Engineer: A lone histidine sits on a strand in the site we are considering, on a polyketide cyclase from Xanthomonadales. The binder is a nanobody, with numbering sequential along each chain.

The target sequence is: MASKADIATEFLSLCASGKVREAYDRHVAENFRHHNAYFPGDRDALLTAMEQSAQSEPNKSFTVRQTIESADRVAVMSHLRRAQVDLEYAVVHILRFEQGRIVEMWDVAQEIPRDSPNQLGMF

The starting nanobody is: QWQLVESGGGLVQAGGSLRLSCTASGFTVSRVDNGWYRQTAGNEREWVAFIKKNGGTRYADSVKGRFTISRDNAKNTVYLQMNSLKPEDTAVYYCAAEITIYAYTSWGQGTPVTVSS

Predicted starting complex, target first:
């Protein structure tokens, strides 16, 4: 059986590759809410925002680097690369599940500087 | 509540110049990354220029050396100075604020630019 971490990874990867509506249809509940500060918290607002982003910038690279699963949720830490504009981010998503579907999501990100004093990197 | 309003477009002859403005309300332009995009009928939006919150800039190859993106934090406004304009630069220009990690983009309504030969 697919774990919550496997489902979370698939959802985010589908979204990043531009298959946003497929990702939502497959994995996201109708009562989904999200906590991205820049959009209304309903399912359709974030779905639409993610589709528009995929259309305007289709060649982003998104790589899951670690997951932490506990009880009803998964934290996913990922490397996002936007090569077109030369930006990279460390991104954390937290996804909460009910009955095998994503019902709630949080996200935060930090831009990865080119000349960090920390030689261990972000991952 | 978060709004971007573009202005400054119009008709200009090839070789001329225009300055586009993008004024933000509901957020501070210096706390996000900002960009300019353009679109011709029947095509996807094309990235033109980008300014990071720390001030670094990037440009599409097609406009490098001719266009300059800048920001006036006191006016909460992002600019695109377009010099040496070509008919190929004819498009509707959109200002964008990069406000989330998936490049979730807040858009203005666009300002049309026509470059006549």
């Amino acid at each position: 059986m697919a774990s919550k971490a496997d489902i979370a990874t698939e959802f985010l990867s589908l979204c990043a590759s531009g298959k946003v509506r497929e990702a939502y249809d497959r994995h996201v509940a109708e009562n989904f809410r999200h906590h991205n500060a820049y959009f209304p918290g309903d399912r359709d607002a974030l779905l639409t925002a993610m589709e528009q982003s995929a259309q305007s910038e289709p060649n982003k690279s998104f790589t899951v680097r670690q997951t932490i699963e506990s009880a009803d949720r998964v934290a996913v830490m990922s490397h996002l690369r936007r090569a077109q504009v030369d930006l990279e981010y460390a991104v954390v998503h937290i996804l909460r599940f009910e009955q095998g579907r994503i019902v709630e999501m949080w996200d935060v990100a930090q831009e990865i500087p080119r000349d960090s004093p920390n030689q261990l990197g972000m991952f | 509540q978060w709004q971007l309003v573009e202005s400054g477009g119009g008709l200009v002859q090839a070789g001329g110049s225009l300055r586009l403005s993008c004024t933000a309300s509901g957020f501070t332009v210096s706390r996000v990354d900002n960009g300019w995009y353009r679109q011709t009928a029947g095509n996807e939006r094309e990235w033109v220029a980008f300014i990071k919150k720390n001030g670094g800039t990037r440009y599409a190859d097609s406009v490098k050396g001719r266009f300059t993106i800048s920001r006036d934090n006191a006016k909460n406004t992002v600019y695109l100075q377009m010099n040496s304009l070509k008919p190929e630069d004819t498009a509707v220009y959109y200002c964008a604020a990069e406000i989330t990690i998936y490049a979730y983009t807040s858009w203005g309504q666009g300002t049309p630019v026509t470059v006549s030969s």

Analyst: Every structure and binding outcome here is a computed estimate, presumably reasonable but never measured. Each trial is compared with the template, meaning the best design so far.

Engineer: If the binder carries E98Y and T100E, both in its CDR3 loop, does binding get stronger?

Analyst: No, predicted binding stays about the same. The replacements move a negative charge along the loop and add an aromatic ring, but neither the start nor this variant can be placed reliably on the target, so there are no contacts to interpret.

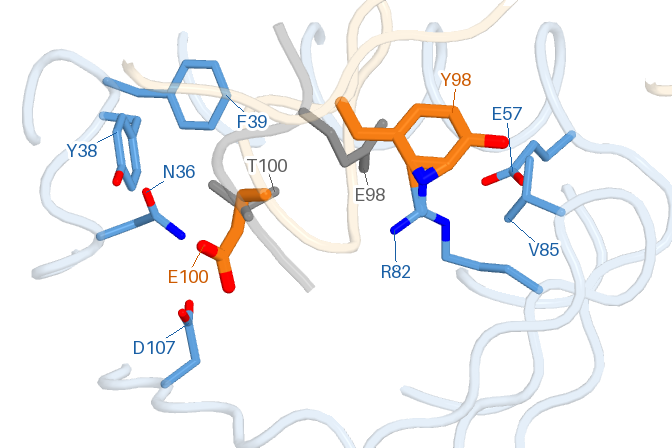
E98Y and T100E near target Asn36, Tyr38 and Arg82, with old side chains gray, new ones orange and target residues blue. Throughout, dashed lines are the polar contacts of just the one model drawn; a bond that most other predictions lack is treated as absent in the text.

Engineer: True or false: R58V, in CDR2, binds less tightly than the template.

Analyst: False; predicted binding is roughly equal. The arginine version has no dependable placement, while the small, hydrophobic valine is modelled against the target's Val85. That contact brings no clear advantage, and the start remains the template.

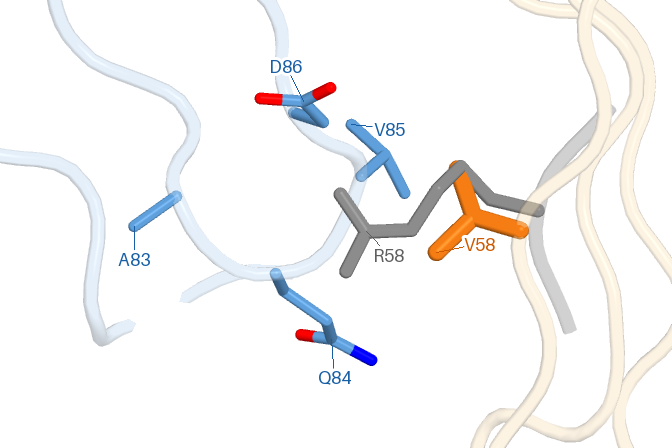
R58V beside target Ala83, Gln84, Val85 and Asp86.

Engineer: What's the binding outcome of E98L with Y102F, in CDR3?

Analyst: No meaningful shift is predicted. Removing a charge and a hydroxyl makes the loop greasier, yet how the binder docks remains uncertain. Neither replacement is kept.

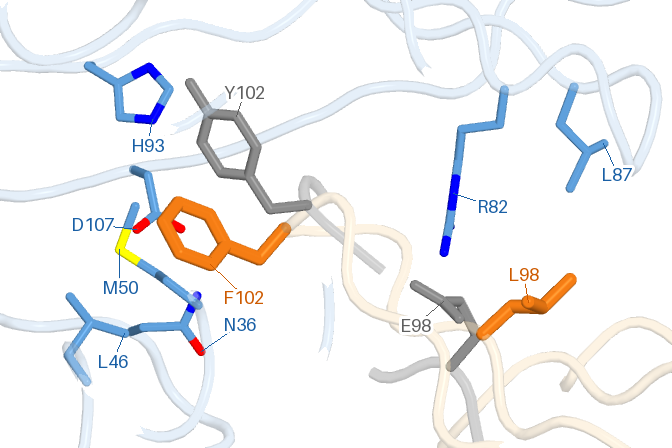
E98L and Y102F with target Met50, Arg82 and His93.

Engineer: Does D33H, in CDR1, strengthen the binder's hold?

Analyst: Yes, predicted binding is far stronger, and the binder now settles into a defined position. Its His33 rests against the target's Leu87 and hydrogen-bonds to the target's Glu111. Aspartate would plausibly repel that glutamate, whereas histidine can donate a hydrogen bond and offer the leucine a ring. This becomes the template.

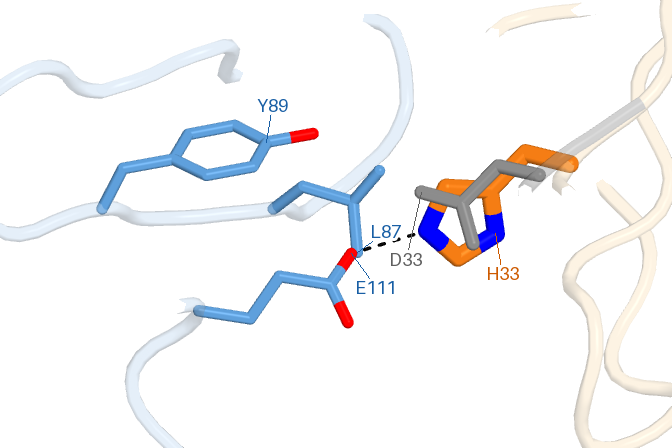
D33H with target Leu87, Tyr89 and Glu111.

Engineer: With K52V in CDR2 and I101P in CDR3, would binding get stronger?

Analyst: No, it is predicted to weaken instead. The binder's Lys52 forms a salt bridge and a backbone hydrogen bond with the target's Asp86, which valine cannot reproduce. The binder's Ile101 fits against target Leu80, Tyr89 and Val91; proline trades Val91 for Ala109, and the neighbouring binder Thr100 loses its hydrogen bond to target Asn36. Either replacement could be responsible, and new packing elsewhere does not compensate.

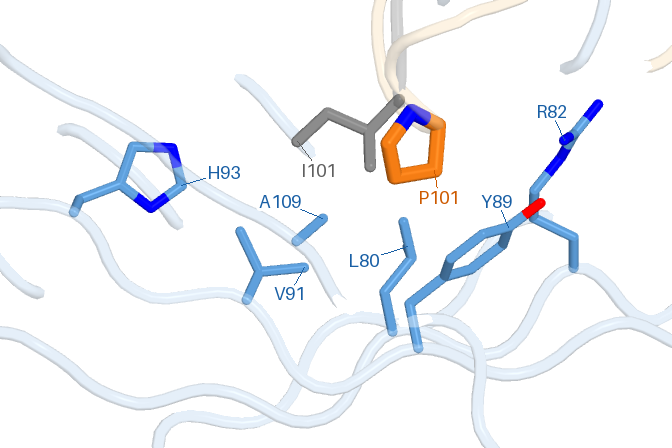
I101P among target Leu80, Tyr89, Val91 and Ala109.

Engineer: True or false: the variant with E98D and Y102F binds less tightly than the template.

Analyst: False; the two are predicted to bind about equally. The shorter aspartate preserves the salt bridge to the target's Arg82. Phenylalanine gives up tyrosine's hydrogen bond to target His93, but lies against that residue and Met50, while its backbone bonds to target Ser53. These changes may offset each other. The template stays.

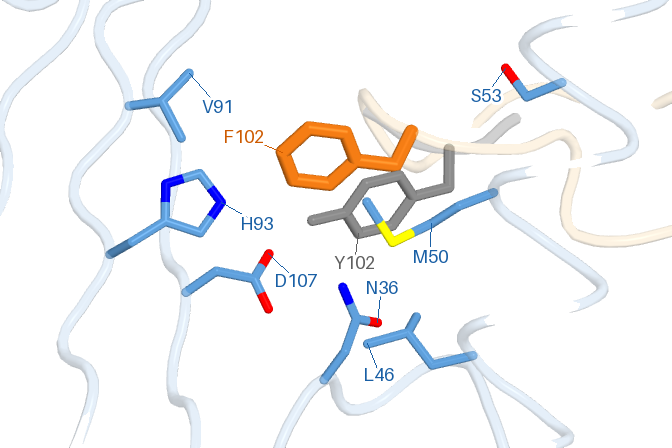
Y102F with target Met50, Ser53 and His93.

Engineer: What does K52I do to binding?

Analyst: It brings a large predicted reduction. Isoleucine still touches the target's Leu87, but lysine's salt bridge and backbone hydrogen bond to target Asp86 disappear. Since this replacement comes alone, it suggests that the charged tip matters and hydrophobic contact cannot stand in for it.

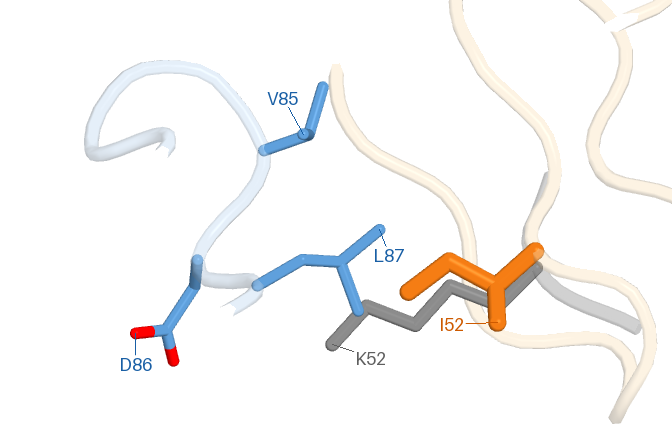
K52I beside target Val85, Asp86 and Leu87.

Engineer: Does K53Y, next door in CDR2, strengthen the hold?

Analyst: No, modelled binding gets weaker. The binder's Lys53 pairs with the negative charge of target Glu111, whereas tyrosine only grazes it. Losing that salt bridge is the likely cost, so the lysine stays.

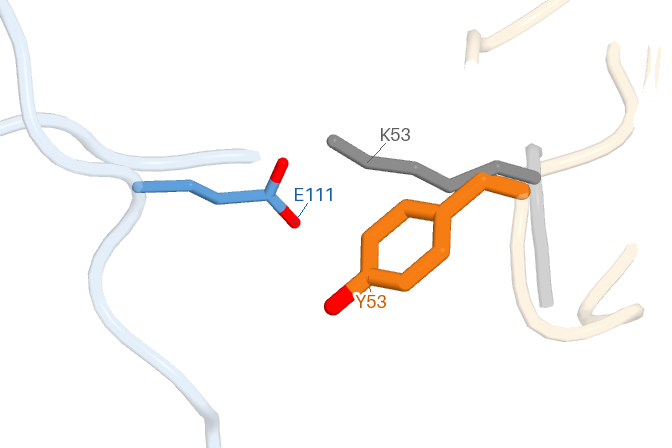
K53Y next to target Glu111.

Engineer: If the binder carries H33Y and E98Y, does binding get stronger?

Analyst: No, it is expected to weaken. The binder's Tyr33 keeps histidine's partners, target Leu87 and Glu111, but its Tyr98 merely leans on target Arg82 where glutamate forms a salt bridge. The binder also shifts, gaining CDR3 backbone bonds to that arginine while its Lys52 loses its bonds to target Asp86. The bulkier rings may force this move, though their effects cannot be separated.

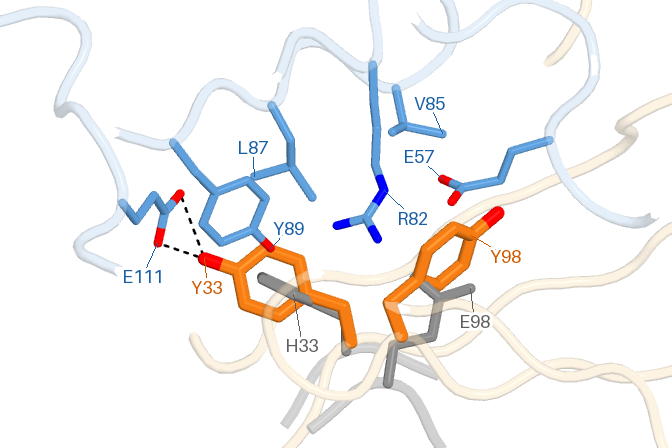
H33Y and E98Y with target Arg82, Leu87 and Glu111.

Engineer: True or false: I99K with A103G, both in CDR3, binds less tightly than the template.

Analyst: False; it is predicted to bind more tightly. Lysine lies against the target's Tyr38 just as isoleucine does, and glycine brushes target Ser53 where alanine has no consistent partner. Those contacts hardly explain the gain. Glycine might let the loop bend more comfortably, but neither replacement is tried alone. Both enter the template.

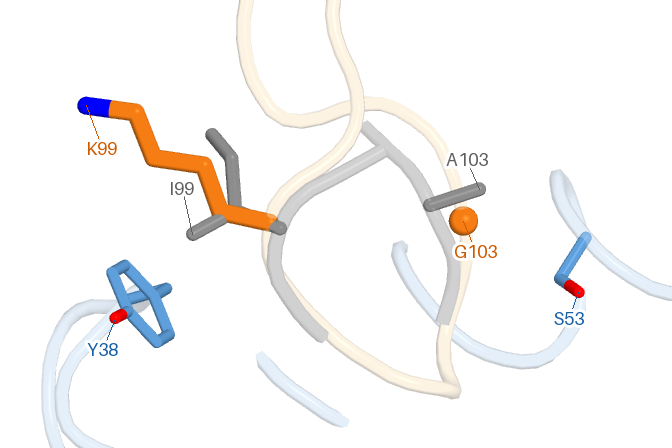
I99K and A103G with target Tyr38 and Ser53.

Engineer: What's the outcome of Y102F by itself on this template?

Analyst: A reduction in predicted binding. Here the binder's Tyr102 nestles among target Phe39, Leu46 and Met50 and hydrogen-bonds to target His93 and Asp107. Phenylalanine loses those bonds and rests on target Val91 and His93, and binder Thr100 lets go of target Asn36. The hydroxyl appears useful in this setting. The earlier neutral result involves E98D too, and a template whose tyrosine lacks the Asp107 bond, which may explain the difference.

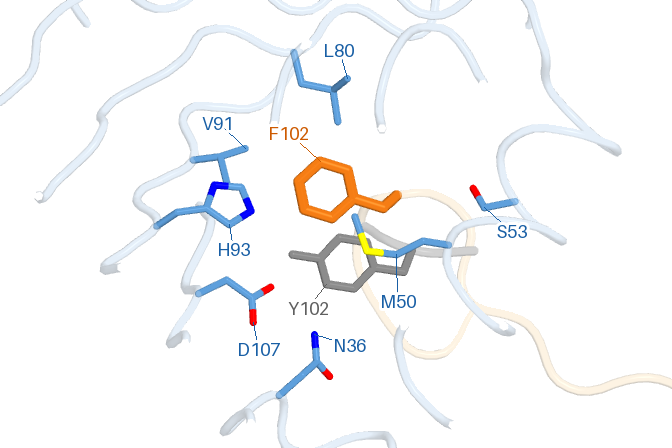
Y102F with target Val91, His93 and Asp107.

Engineer: Do K99A and T100S together strengthen the hold?

Analyst: Yes, computed binding strengthens. The binder's Ala99 still meets target Tyr38, and its Ser100 retains threonine's hydrogen bond to target Asn36 and contact with Tyr38 and Phe39. Elsewhere, binder Glu98 is no longer close to the like charge of target Glu57. The smaller side chains may let the loop ease that repulsion. The pair is carried forward.

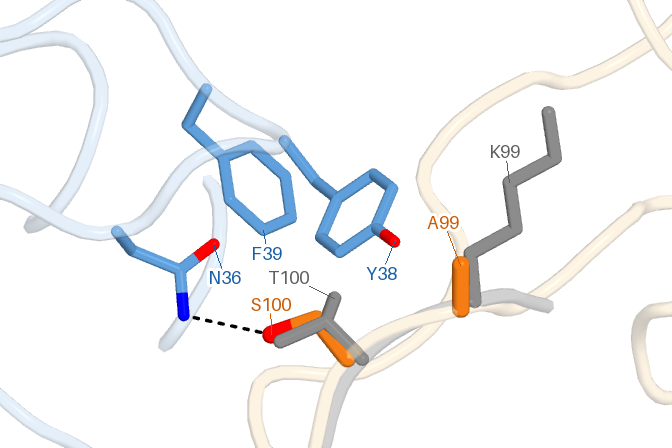
K99A and T100S with target Asn36, Tyr38 and Phe39.

Engineer: Would K53N with S100F make binding stronger?

Analyst: No, it is predicted to weaken sharply, and the binder no longer has a reliable placement. Asparagine lacks the charge that pairs with target Glu111, and phenylalanine puts a large ring where serine bonds to target Asn36. Lost attraction, crowding or both could be the cause.

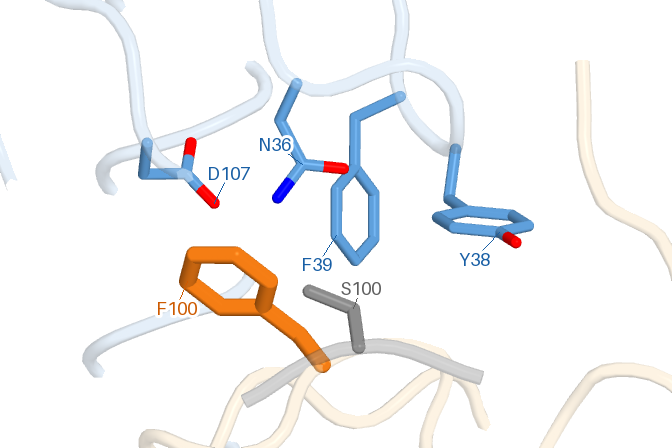
S100F with target Asn36, Tyr38, Phe39 and Asp107.

Engineer: True or false: F50V, in CDR2, binds less tightly than the template.

Analyst: True, its predicted hold is looser. The binder's Phe50 spans the target's Val85 and Leu87, while valine reaches only Val85. Binder Glu98 also ends up near target Glu57 again. This hydrophobic patch seems to need the coverage of the larger side chain.

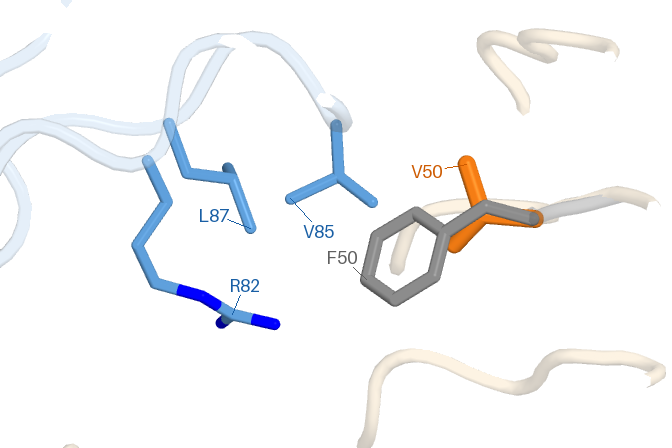
F50V with target Arg82, Val85 and Leu87.

Engineer: What's the binding outcome of R58Y with A99L?

Analyst: A predicted reduction. Tyrosine stays against target Val85 and Asp86 but drops arginine's hydrogen bonds to the backbone of target Ala83 and Gln84. Leucine, like alanine, touches target Tyr38. The binder's framework Trp47 also loses contact with Val85, so the fit may be disturbed, though by which replacement is unclear.

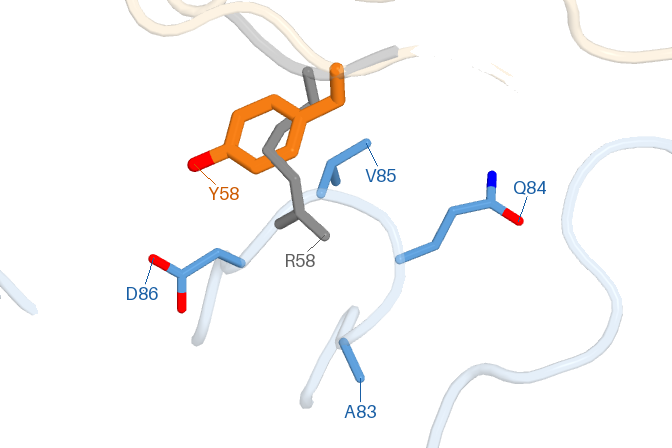
R58Y beside target Ala83, Gln84, Val85 and Asp86.

Engineer: Does K52L with Y102R strengthen the hold?

Analyst: No, modelled binding gets far weaker. Arginine keeps a hydrogen bond to target His93 and forms a salt bridge with Asp107, but lacks tyrosine's contact with target Asn36 and Phe39. Leucine forfeits lysine's bonds to target Asp86, and the bridge from binder Lys53 to target Glu111 goes too. Given K52I, losing the lysine could account for much of this, so the arginine's own effect is unknown.

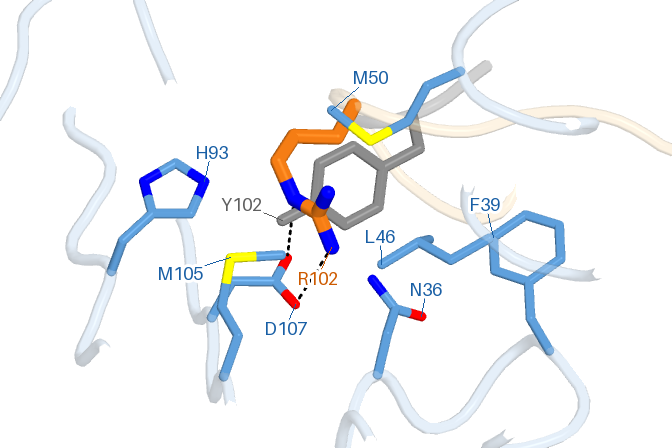
Y102R among target Leu46, Met50, His93 and Asp107.

Engineer: If the binder carries S100D, does binding get stronger?

Analyst: No, the prediction is that it weakens. Aspartate preserves serine's hydrogen bond to target Asn36, but loses contact with target Phe39 and brings a negative charge near target Asp107. Repulsion is a likely reason, since neutral serine and threonine both fit here.

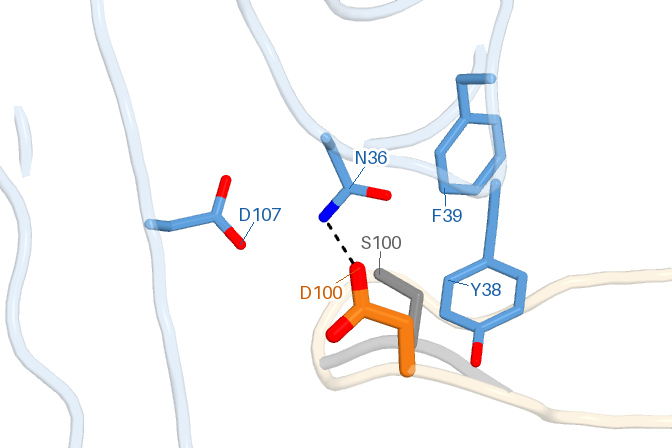
S100D with target Asn36, Phe39 and Asp107.

Engineer: True or false: R58V, on the present template, binds less tightly.

Analyst: False; computed binding is roughly equal. Valine keeps contact with target Val85 while giving up the hydrogen bonds to the backbone of target Ala83 and Gln84. Those bonds apparently add little, so their loss alone is a poor explanation for the R58Y and A99L result. The template keeps its arginine.

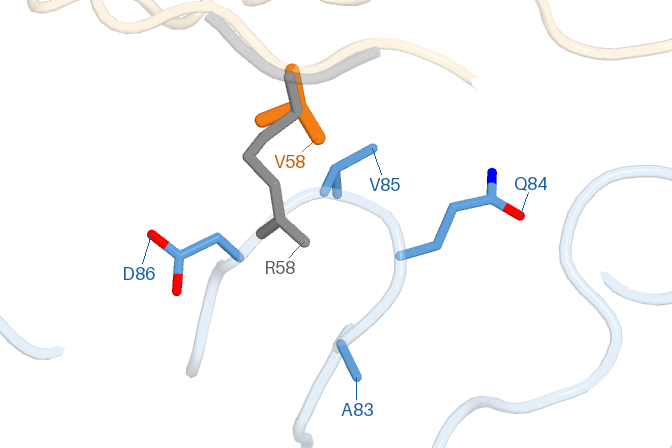
R58V with target Ala83, Gln84 and Val85.

Engineer: Which design comes out best overall?

Analyst: The one carrying D33H, I99A, T100S and A103G relative to the start. It is predicted to bind far better than the starting nanobody, with a confidently modelled interface.

Its sequence is: QWQLVESGGGLVQAGGSLRLSCTASGFTVSRVHNGWYRQTAGNEREWVAFIKKNGGTRYADSVKGRFTISRDNAKNTVYLQMNSLKPEDTAVYYCAAEASIYGYTSWGQGTPVTVSS

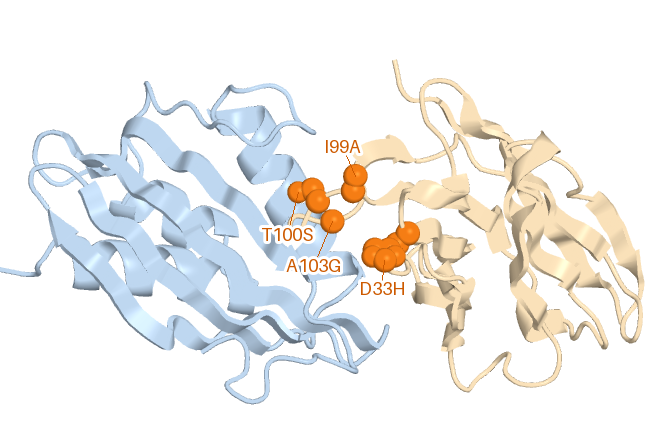
The whole final complex, with the target pale blue, the binder pale orange and side chains that differ from the start as orange spheres.

Engineer: So what does this target want from a binder?

Analyst: The predictions favor hydrogen-bond donors and positive charges facing its acidic residues: binder His33 and Lys53 toward target Glu111, and binder Lys52 toward target Asp86. Beside them, they favor a broad hydrophobic side chain, binder Phe50, over target Val85 and Leu87.

In CDR3, they favor an acid at 98 for target Arg82, a small neutral hydroxyl side chain at 100 for target Asn36, and isoleucine at 101 against target Leu80, Tyr89 and Val91. Tyrosine at 102 supplies both a ring for hydrophobic packing and a hydroxyl for target His93 and Asp107. Small residues suit binder positions 99 and 103, though the evidence there, as at 98 and 101, comes only from paired replacements. Binder position 58 accepts arginine or valine.

The predictions argue against trading the binder's Lys52 or Lys53 for uncharged residues, shrinking its Phe50, or placing an acid at 33 or 100, where the target already presents a negative charge.